# An antibody against the helical face of Csm2

Our target is Csm2 from Chloroflexota, a subunit of a type III CRISPR defence complex.

Target sequence: MGAVIRKRKINKGGRMSTVKEIMNADSSGKEMVTFSDAKGKELARDLKRSQIRNIFAEARKIESEWGMSSSAAMRSLNMLKPKLAYQAKRHKEVEPLRLVLVEAIDEVGNAKTEGEREQKFQRFMDLFESILAYHRFHGGN

The site is a mostly helical surface, rich in lysine and arginine, and the binder is the variable fragment of an antibody.

Starting heavy and light chains: VH: QVQLQESGPGLVEPSGTLSLTCAVSGGSISDDYALTWVRQTPGTGLEWIGEIFLDKPANYNPSLKSRVTISVDKSKNQFSLKLSSVIAADTAAYYCARSSFSKPFEYYWGQGTLVTVSS VL: DIQMTQSPSSLSASVGDRVSITCRASQNDRNLFNWYQQKPGKAPKLLINAAFILQSGVPSRVSGSGSGTDFTLTISSLQSEDFATYYCQQIFLHSETFGQGTKVEIK

The predicted pose of the binder on its target:
Amino acid sequence: MGAVIRKRKINKGGRMSTVKEIMNADSSGKEMVTFSDAKGKELARDLKRSQIRNIFAEARKIESEWGMSSSAAMRSLNMLKPKLAYQAKRHKEVEPLRLVLVEAIDEVGNAKTEGEREQKFQRFMDLFESILAYHRFHGGN
Amino acid sequence: QVQLQESGPGLVEPSGTLSLTCAVSGGSISDDYALTWVRQTPGTGLEWIGEIFLDKPANYNPSLKSRVTISVDKSKNQFSLKLSSVIAADTAAYYCARSSFSKPFEYYWGQGTLVTVSS
Amino acid sequence: DIQMTQSPSSLSASVGDRVSITCRASQNDRNLFNWYQQKPGKAPKLLINAAFILQSGVPSRVSGSGSGTDFTLTISSLQSEDFATYYCQQIFLHSETFGQGTKVEIK
Repeated sequence: MGAVIRKRKINKGGRMSTVKEIMNADSSGKEMVTFSDAKGKELARDLKRSQIRNIFAEARKIESEWGMSSSAAMRSLNMLKPKLAYQAKRHKEVEPLRLVLVEAIDEVGNAKTEGEREQKFQRFMDLFESILAYHRFHGGN
Repeated sequence: QVQLQESGPGLVEPSGTLSLTCAVSGGSISDDYALTWVRQTPGTGLEWIGEIFLDKPANYNPSLKSRVTISVDKSKNQFSLKLSSVIAADTAAYYCARSSFSKPFEYYWGQGTLVTVSS
Repeated sequence: DIQMTQSPSSLSASVGDRVSITCRASQNDRNLFNWYQQKPGKAPKLLINAAFILQSGVPSRVSGSGSGTDFTLTISSLQSEDFATYYCQQIFLHSETFGQGTKVEIK
């Protein structure tokens, strides 16, 4: 149960930071890296390099749009949610990535000020880029 | 623009097989689209029957899964529904639909066709 | 498996009224919630994608809100053309489910 199991089958509620915690509290980026390492390994099993790169390219376009108009970029970010749902419906291996990204997108949208929203959008991009890097590190094909 | 049209017999005998075809015009069938069947009665409202993406196994409503088959004929730009061992409760308006989440988002429905299960 | 409850089953309202229709899912799977309008003899028409995204040609008096398990369609000032039956839809990885429908009658 609790004390005897410290590495072996680890889904210990509360020990791995949630996406919400990473988006709102992880000032050092330590929790993001730990999360992204595990998620990247999970995704590497079935998600192809081209699939994750194509989704990341959409996020880069939104990032570019943010510099021109944050309101237009936020609309584009929200539209990524239905696109991800459809992609996951066609390609089941996308689903673990979709769940992370949708939760992160929701945290960006929950920001109370424009400054906070921009900060959280940068966190979203950092998280996604970190996952992309660990997907490749873990042999994503 | 894109149009979907259901066709097939409007009357099917109990225990027989309901067989419908959806023809797509003004657009194509490709792996980017979900090809869907939905039915409706005044008493039960809309009921999703199943969906198929090109070259992938279909997904079916669990309540119908043992009796339903959805298939695609890409060369005819058509997809089909077969429902075997029909009963009176299968009497409904049957709709086909094609949907995509690409830009722009596309949802197209057929006009619907009534199928009656009666002796 | 996944249960959805749409309420009310019917409502009557006057032109200009604000009406709300709700859908509740049994659990939060972060799936899409859509809203459809259907008029007699016609195919359903998608109004709202992903809880709040208004489809092209849908008037601004129609809106969607909610997250998690509770979702709401609101018509802020009912018009005569809003007489119809409304359905929520949840899209799952391997299936879809429609709510039971809400008939909106205009006096």

Every verdict you will hear comes from scoring a predicted structure, so both structures and outcomes are computed rather than measured. Numbering runs sequentially along each chain, without an antibody scheme. Binder residues are marked heavy or light, and all others belong to the target.

At the start, heavy Asp32 forms a salt bridge with Arg90, heavy Glu51 with Lys89, and light Arg30 with Glu103. Heavy-chain phenylalanines lie against the stretch from Met79 to Arg90, while the third light loop reaches Lys92 and Glu95. A script chooses the edits, and each trial is built on the running best and compared with it.

## Around Tyr86 and Lys92

Trial 1 puts glycine in place of heavy Ser99, valine in place of light Ala50 and tyrosine in place of light Phe92. The modelled interface deteriorates sharply. Beforehand, heavy Ser99 grazes Tyr86, light Ala50 grazes Pro82, and light Phe92 has a backbone hydrogen bond with Lys89. Afterwards the antibody cannot be placed with confidence, so we have no new contacts to explain the loss.

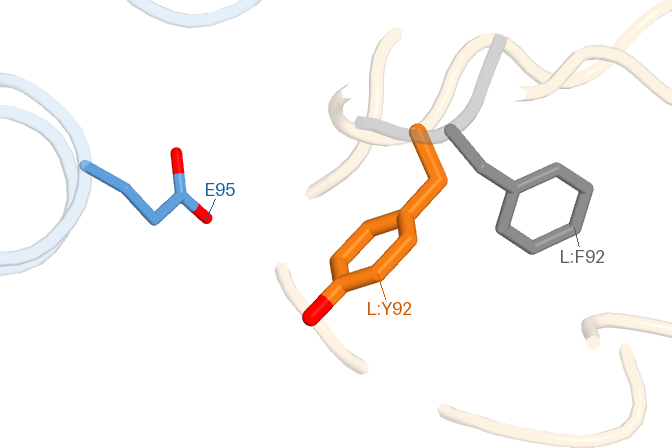
Tyrosine in place of light Phe92 is shown with Glu95, with the old side chain gray, the new one orange and the target blue, as in all close-ups. Here and below, any dashes link polar atoms that lie close in one sampled model; some don't hold up in repeat predictions, and the text doesn't count them.

In trial 2 we have glutamate in place of heavy Asp32, threonine in place of heavy Ser99 and tyrosine in place of light His94. This design is superior by the score. Heavy Thr99 rests against Tyr86, which serine only brushed, and heavy Phe101 gains contact with Arg90. Light Tyr94 lies against Lys92 as histidine did, while heavy Glu32 gives up the salt bridge to Arg90. Added packing, perhaps from threonine's methyl group, may outweigh that loss. All three edits enter the running best.

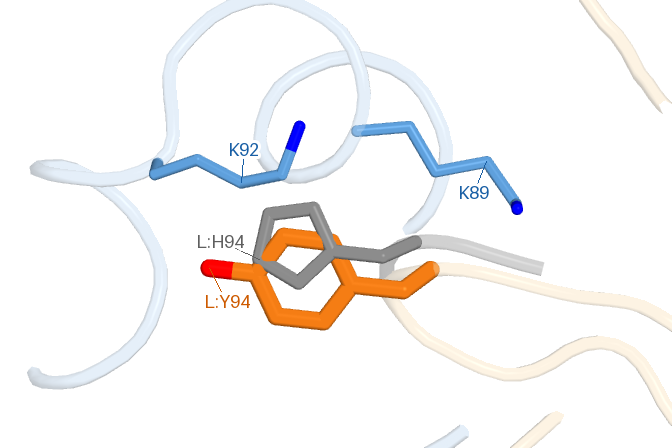
Tyrosine in place of light His94, with Lys89 and Lys92.

Trial 3 brings aspartate in place of heavy Thr99, glycine in place of light Ile53 and asparagine in place of light Tyr94. The modelled interface deteriorates. Heavy Asp99 lets go of Tyr86, and light Gly53 has no side chain to cover Asn78 and Met79. Light Asn94 trades packing on Lys92 for a hydrogen bond, and neighbouring contacts with Asn78, Tyr86 and Arg90 vanish. The new bond probably cannot repay so much uncovered surface.

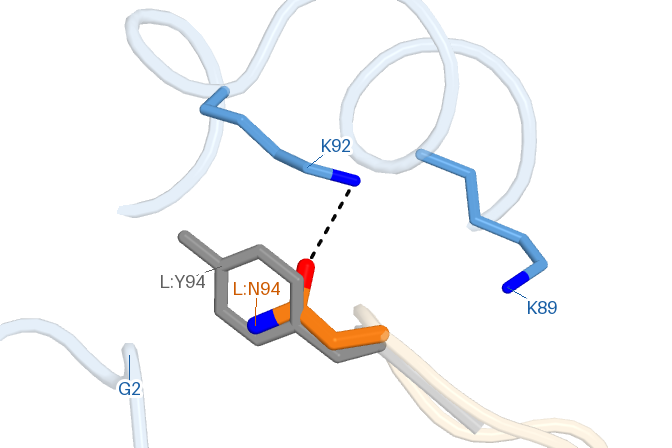
Asparagine in place of light Tyr94, with Gly2, Lys89 and Lys92.

For trial 4, take isoleucine in place of heavy Phe105, glutamine in place of light Leu93 and aspartate in place of light Tyr94. The result is far inferior by the score. The antibody shifts, and heavy position 105 moves from Tyr86 to Met79. Light Leu93 lay against Ala88, Lys92 and Glu95, whereas glutamine merely skims Lys89. Light Asp94 does form a salt bridge with Lys92, but heavy Thr99 and light Ile91 both leave Tyr86. Matching a charge seems insufficient when the packing around it loosens.

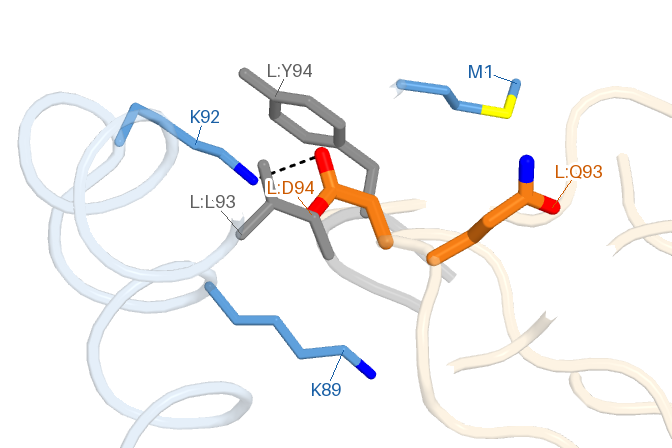
Glutamine in place of light Leu93 and aspartate in place of light Tyr94, with Met1, Lys89 and Lys92, the old binder overlaid on the new pose.

## The first light loop and its neighbours

Trial 5 uses glycine in place of heavy Asn59, methionine in place of light Asn28 and phenylalanine in place of light Asp29. Here the modelled interface deteriorates. Originally heavy Asn59 brushes Lys92, light Asp29 brushes Arg98 and Leu99, and light Asn28 has no lasting partner. Now the antibody sits differently, with heavy Gly59 near Arg49, light Phe29 near Glu129, and light Met28 making a backbone hydrogen bond with Arg60. The faint original contacts do not explain this move.

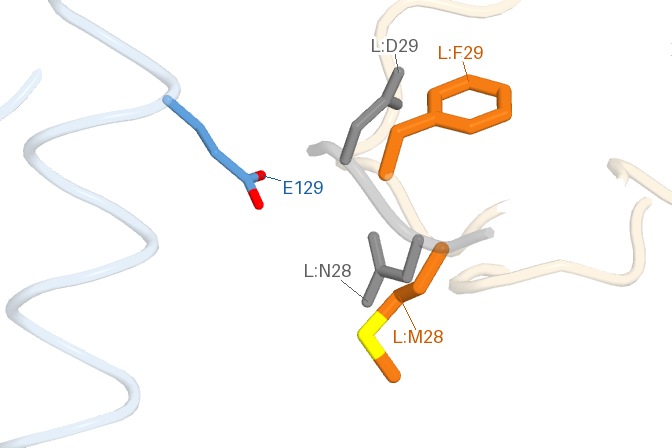
Phenylalanine in place of light Asp29 and methionine in place of light Asn28, with Glu129, the old binder overlaid on the new pose.

Trial 6 tests arginine in place of light Asp29 and glycine in place of light Leu32. By the score, it is much inferior. Leucine covered Pro82 and Ala85, a small nonpolar patch, but glycine only just reaches Ala85. Light Arg29 remains in slight contact with Arg98, now bringing like charges together. Heavy Phe101 also leaves Arg90, and light Ile53 leaves Asn78. Lost nonpolar cover and charge repulsion could both contribute.

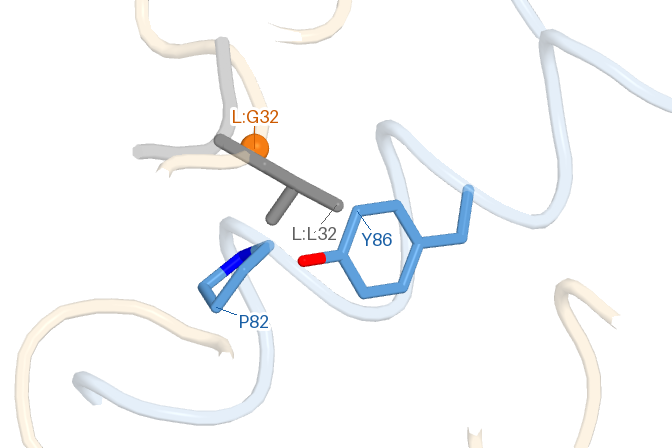
Glycine in place of light Leu32, with Pro82 and Tyr86, the old binder overlaid on the new pose.

With isoleucine in place of heavy Thr99 and glutamate in place of light Asp29, trial 7 leaves the modelled interface about level. Heavy Ile99 loses Tyr86, and light Glu29 still only grazes Arg98. As the pose shifts, light Leu32 picks up Tyr86 and heavy Phe101 picks up Lys89, while contacts with Asn78 fall away. Gains and losses appear to cancel, and we keep the design from trial 2.

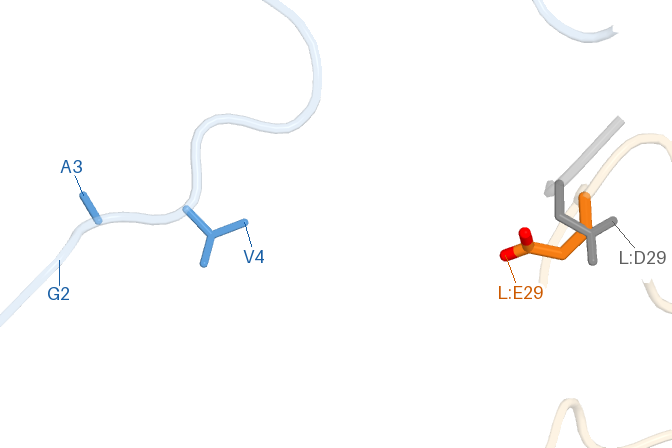
Glutamate in place of light Asp29, with Gly2, Ala3 and Val4.

Trial 8 introduces leucine in place of heavy Ala34, glutamine in place of light Asn31 and proline in place of light Leu93. The modelled interface improves. Heavy Ala34 touched Tyr86, and the longer leucine reaches Lys89, whose hydrocarbon stem suits a nonpolar partner. Light Gln31 drops a faint contact with Arg98, and light Pro93 keeps only Glu95 of leucine's partners. Elsewhere, heavy Lys56 meets Arg90, light Asp29 gains a backbone hydrogen bond with Arg98, and light Arg30 settles against Leu99. Proline may help by stiffening its loop, though we cannot separate the edits. All three are carried forward.

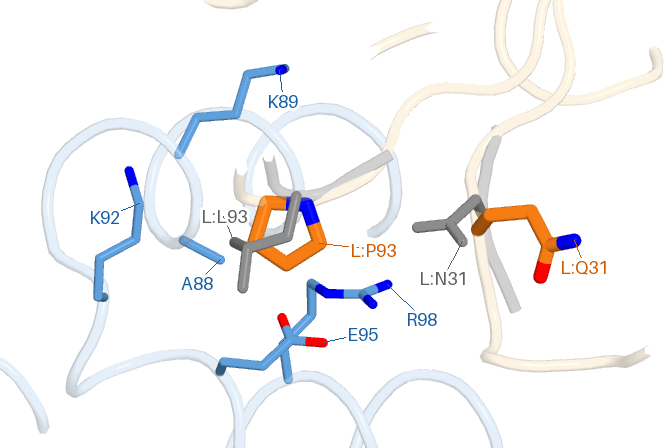
Proline in place of light Leu93 and glutamine in place of light Asn31, with Ala88, Lys89, Lys92, Glu95 and Arg98.

Trial 9 has arginine in place of heavy Asn59, threonine in place of light Arg30 and valine in place of light Ile91. The modelled interface deteriorates badly. Light Arg30 stretched along Leu99 and Val102 and formed salt bridges with Glu103 and Asp106, whereas the short, neutral threonine only brushes Arg98. Light Val91 still meets Lys89, and heavy Arg59 bonds to that residue's backbone, where asparagine had no partner. The arginine's lost reach and charge are the likeliest cause.

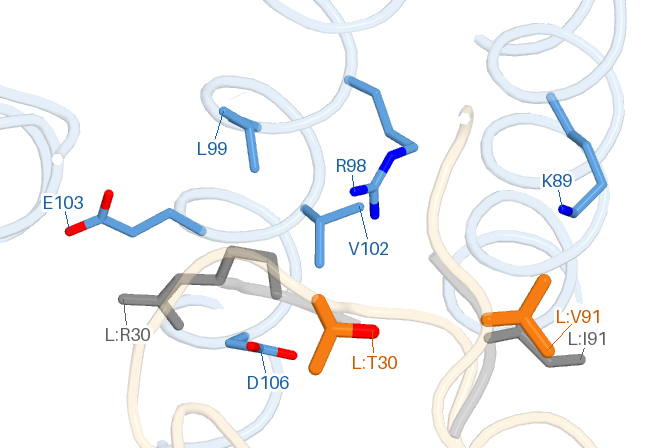
Threonine in place of light Arg30 and valine in place of light Ile91, with Lys89, Arg98, Leu99, Val102, Glu103 and Asp106.

## The heavy loops from Pro82 to Arg90

In trial 10, we see leucine in place of heavy Tyr33, tryptophan in place of heavy Leu34 and asparagine in place of heavy Ser100. The design is inferior by the score. Heavy positions 33 and 100 make no regular contact before or after, and tryptophan meets Lys89 as leucine did. But light Glu96 loses its salt bridge to Lys89, light Arg30 loses its bridge to Asp106, and heavy Phe105 leaves Pro82. The bulky ring may be crowding the space around Lys89.

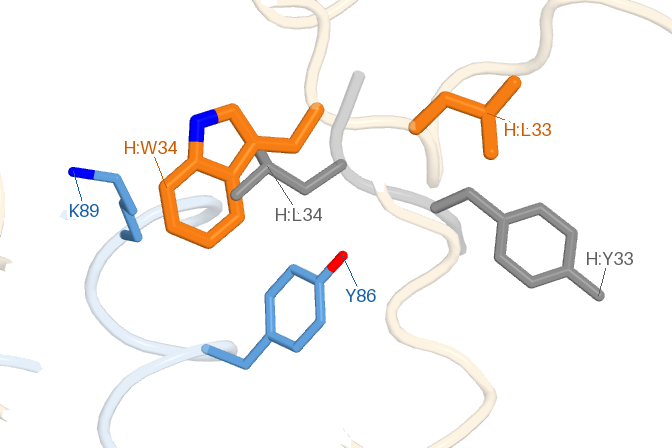
Tryptophan in place of heavy Leu34 and leucine in place of heavy Tyr33, with Tyr86 and Lys89.

Trial 11 pairs glycine in place of heavy Phe101 with aspartate in place of light Glu96, and the modelled interface improves. Phenylalanine lay against Pro82 and Tyr86, while glycine hardly touches Lys83 and Tyr86. Look at the neighbours, though: heavy Pro104 now rests on Pro82 and Lys83, and heavy Leu34 gains a backbone hydrogen bond with Tyr86. Light Asp96 gives up packing on Lys89 but keeps the salt bridge. Removing the ring may let the heavy loops settle closer. Both edits join the running best.

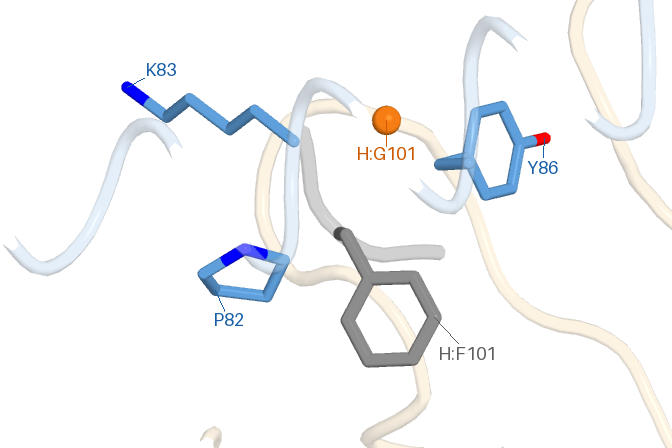
Glycine in place of heavy Phe101, with Pro82, Lys83 and Tyr86.

Trial 12 combines methionine in place of heavy Ser100, serine in place of light Phe52 and glutamate in place of light Ile91. It proves far inferior by the score. Methionine lies across Ala85, Tyr86 and Lys89, where serine only grazed Tyr86, but heavy Leu34 loses Tyr86 and heavy Phe105 loses Ala85. Light Ser52 no longer reaches Asn78. Light Glu91, despite its complementary charge, abandons Lys89. Methionine may simply displace its neighbours while the light chain sheds useful packing.

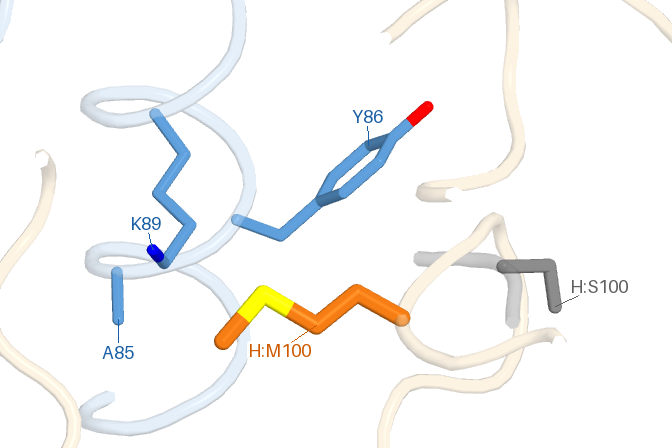
Methionine in place of heavy Ser100, with Ala85, Tyr86 and Lys89.

## The edges of the site

Trial 13 places tyrosine in place of heavy Pro104, and phenylalanine in place of both light Arg30 and light Leu32. The modelled interface deteriorates greatly. Heavy Tyr104 holds Lys83 but loses Pro82 and Tyr86, and heavy Leu34 stops packing against Tyr86. Light Phe32 keeps leucine's partners. Light Phe30 still covers Leu99 and Glu103 but cannot form a salt bridge. Together with trial 9, this suggests that charge matters at light position 30, although neither trial isolates it.

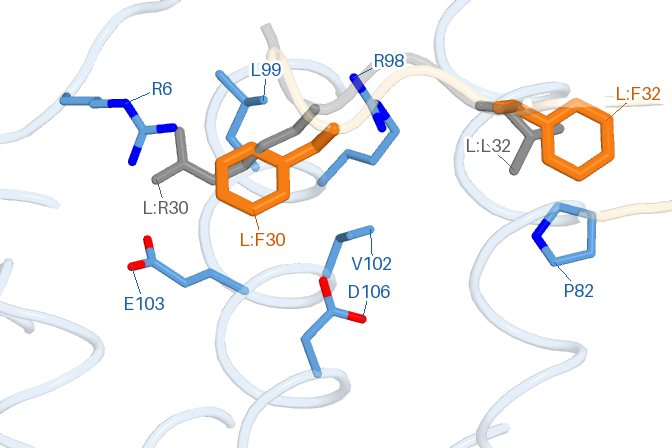
Phenylalanine in place of light Arg30 and light Leu32, with Arg6, Pro82, Arg98, Leu99, Val102, Glu103 and Asp106.

Trial 14 offers histidine in place of heavy Tyr33 and glutamine in place of heavy Lys56. By the score, it is essentially unchanged. Histidine skims Tyr86 just as tyrosine did. Lysine only brushed Arg90 and His91, whereas glutamine bonds to the Arg90 backbone, and heavy Glu32 gains packing on Arg90. These additions bring no clear predicted benefit, so the running best stays.

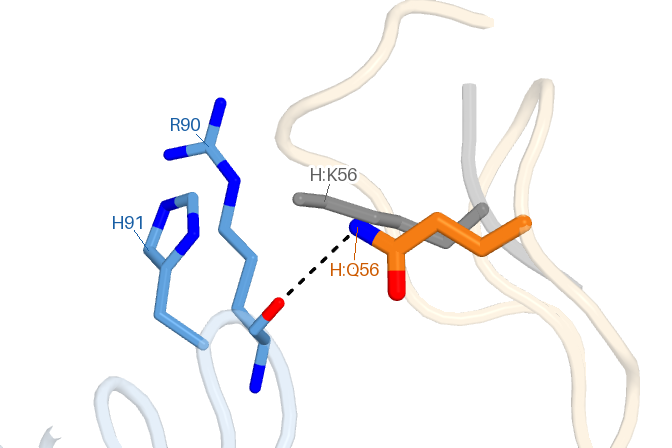
Glutamine in place of heavy Lys56, with Arg90 and His91.

Trial 15 sets phenylalanine in place of heavy Gly101 and leucine in place of light Pro93. The modelled interface deteriorates. The restored ring lies against Tyr86, and light Leu93 exchanges Lys92 for Ala88 while keeping Glu95. However, heavy Glu32 and heavy Leu34 both lose backbone hydrogen bonds with Tyr86, and heavy Leu34 leaves Lys89. This fits the idea that the ring obstructs a closer approach, though the leucine may share responsibility.

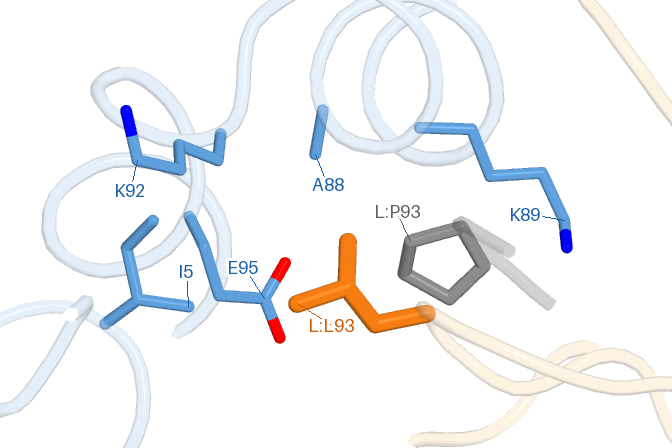
Leucine in place of light Pro93, with Ile5, Ala88, Lys89, Lys92 and Glu95.

## The whole interface

The overall best comes from trial 11. It carries heavy Glu32, Leu34, Thr99 and Gly101, together with light Gln31, Pro93, Tyr94 and Asp96. It is far superior to the start by the score, and its interface is predicted with confidence.

Final heavy and light chains: VH: QVQLQESGPGLVEPSGTLSLTCAVSGGSISDEYLLTWVRQTPGTGLEWIGEIFLDKPANYNPSLKSRVTISVDKSKNQFSLKLSSVIAADTAAYYCARTSGSKPFEYYWGQGTLVTVSS VL: DIQMTQSPSSLSASVGDRVSITCRASQNDRQLFNWYQQKPGKAPKLLINAAFILQSGVPSRVSGSGSGTDFTLTISSLQSEDFATYYCQQIFPYSDTFGQGTKVEIK

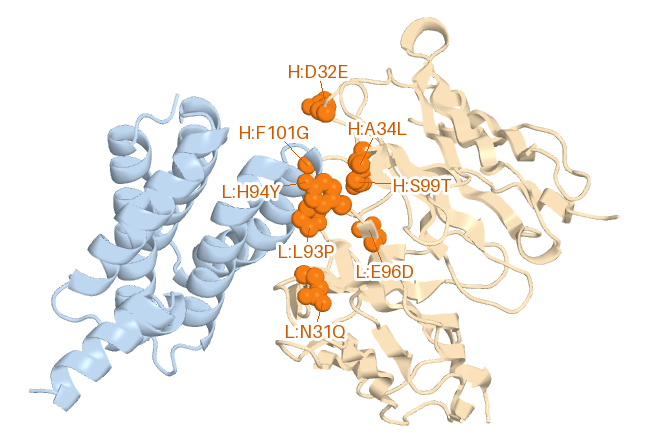
The final complex, with the target pale blue, the binder pale orange, and side chains that differ from the start as orange spheres.

So what does this target want? The predictions favor a close fit around Tyr86 and Lys89. Tyr86 takes backbone hydrogen bonds with heavy Glu32, Leu34 and Thr99, and packing from heavy Phe53, Pro104 and Phe105, apparently helped by the room left at heavy Gly101. Lys89 suits nonpolar side chains along its stem, such as heavy Leu34 and light Ile91, with acidic heavy Glu51 and light Asp96 at its tip.

Around that centre, they favor an acid at heavy position 31 for Arg90 and a long, positive side chain at light position 30 for Glu103. Light Leu32 supplies nonpolar cover for Pro82 and Ala85, light Phe52 and Ile53 for Asn78 and Met79, and light Pro93 and Tyr94 for Lys92 and Glu95.

Since every trial combines edits, the warnings are inferences too. The predictions argue against stripping those light-chain side chains down, adding bulk beyond the present residues at heavy positions 34, 100, 101 and 104, and trading established packing for an acid simply because the target is basic.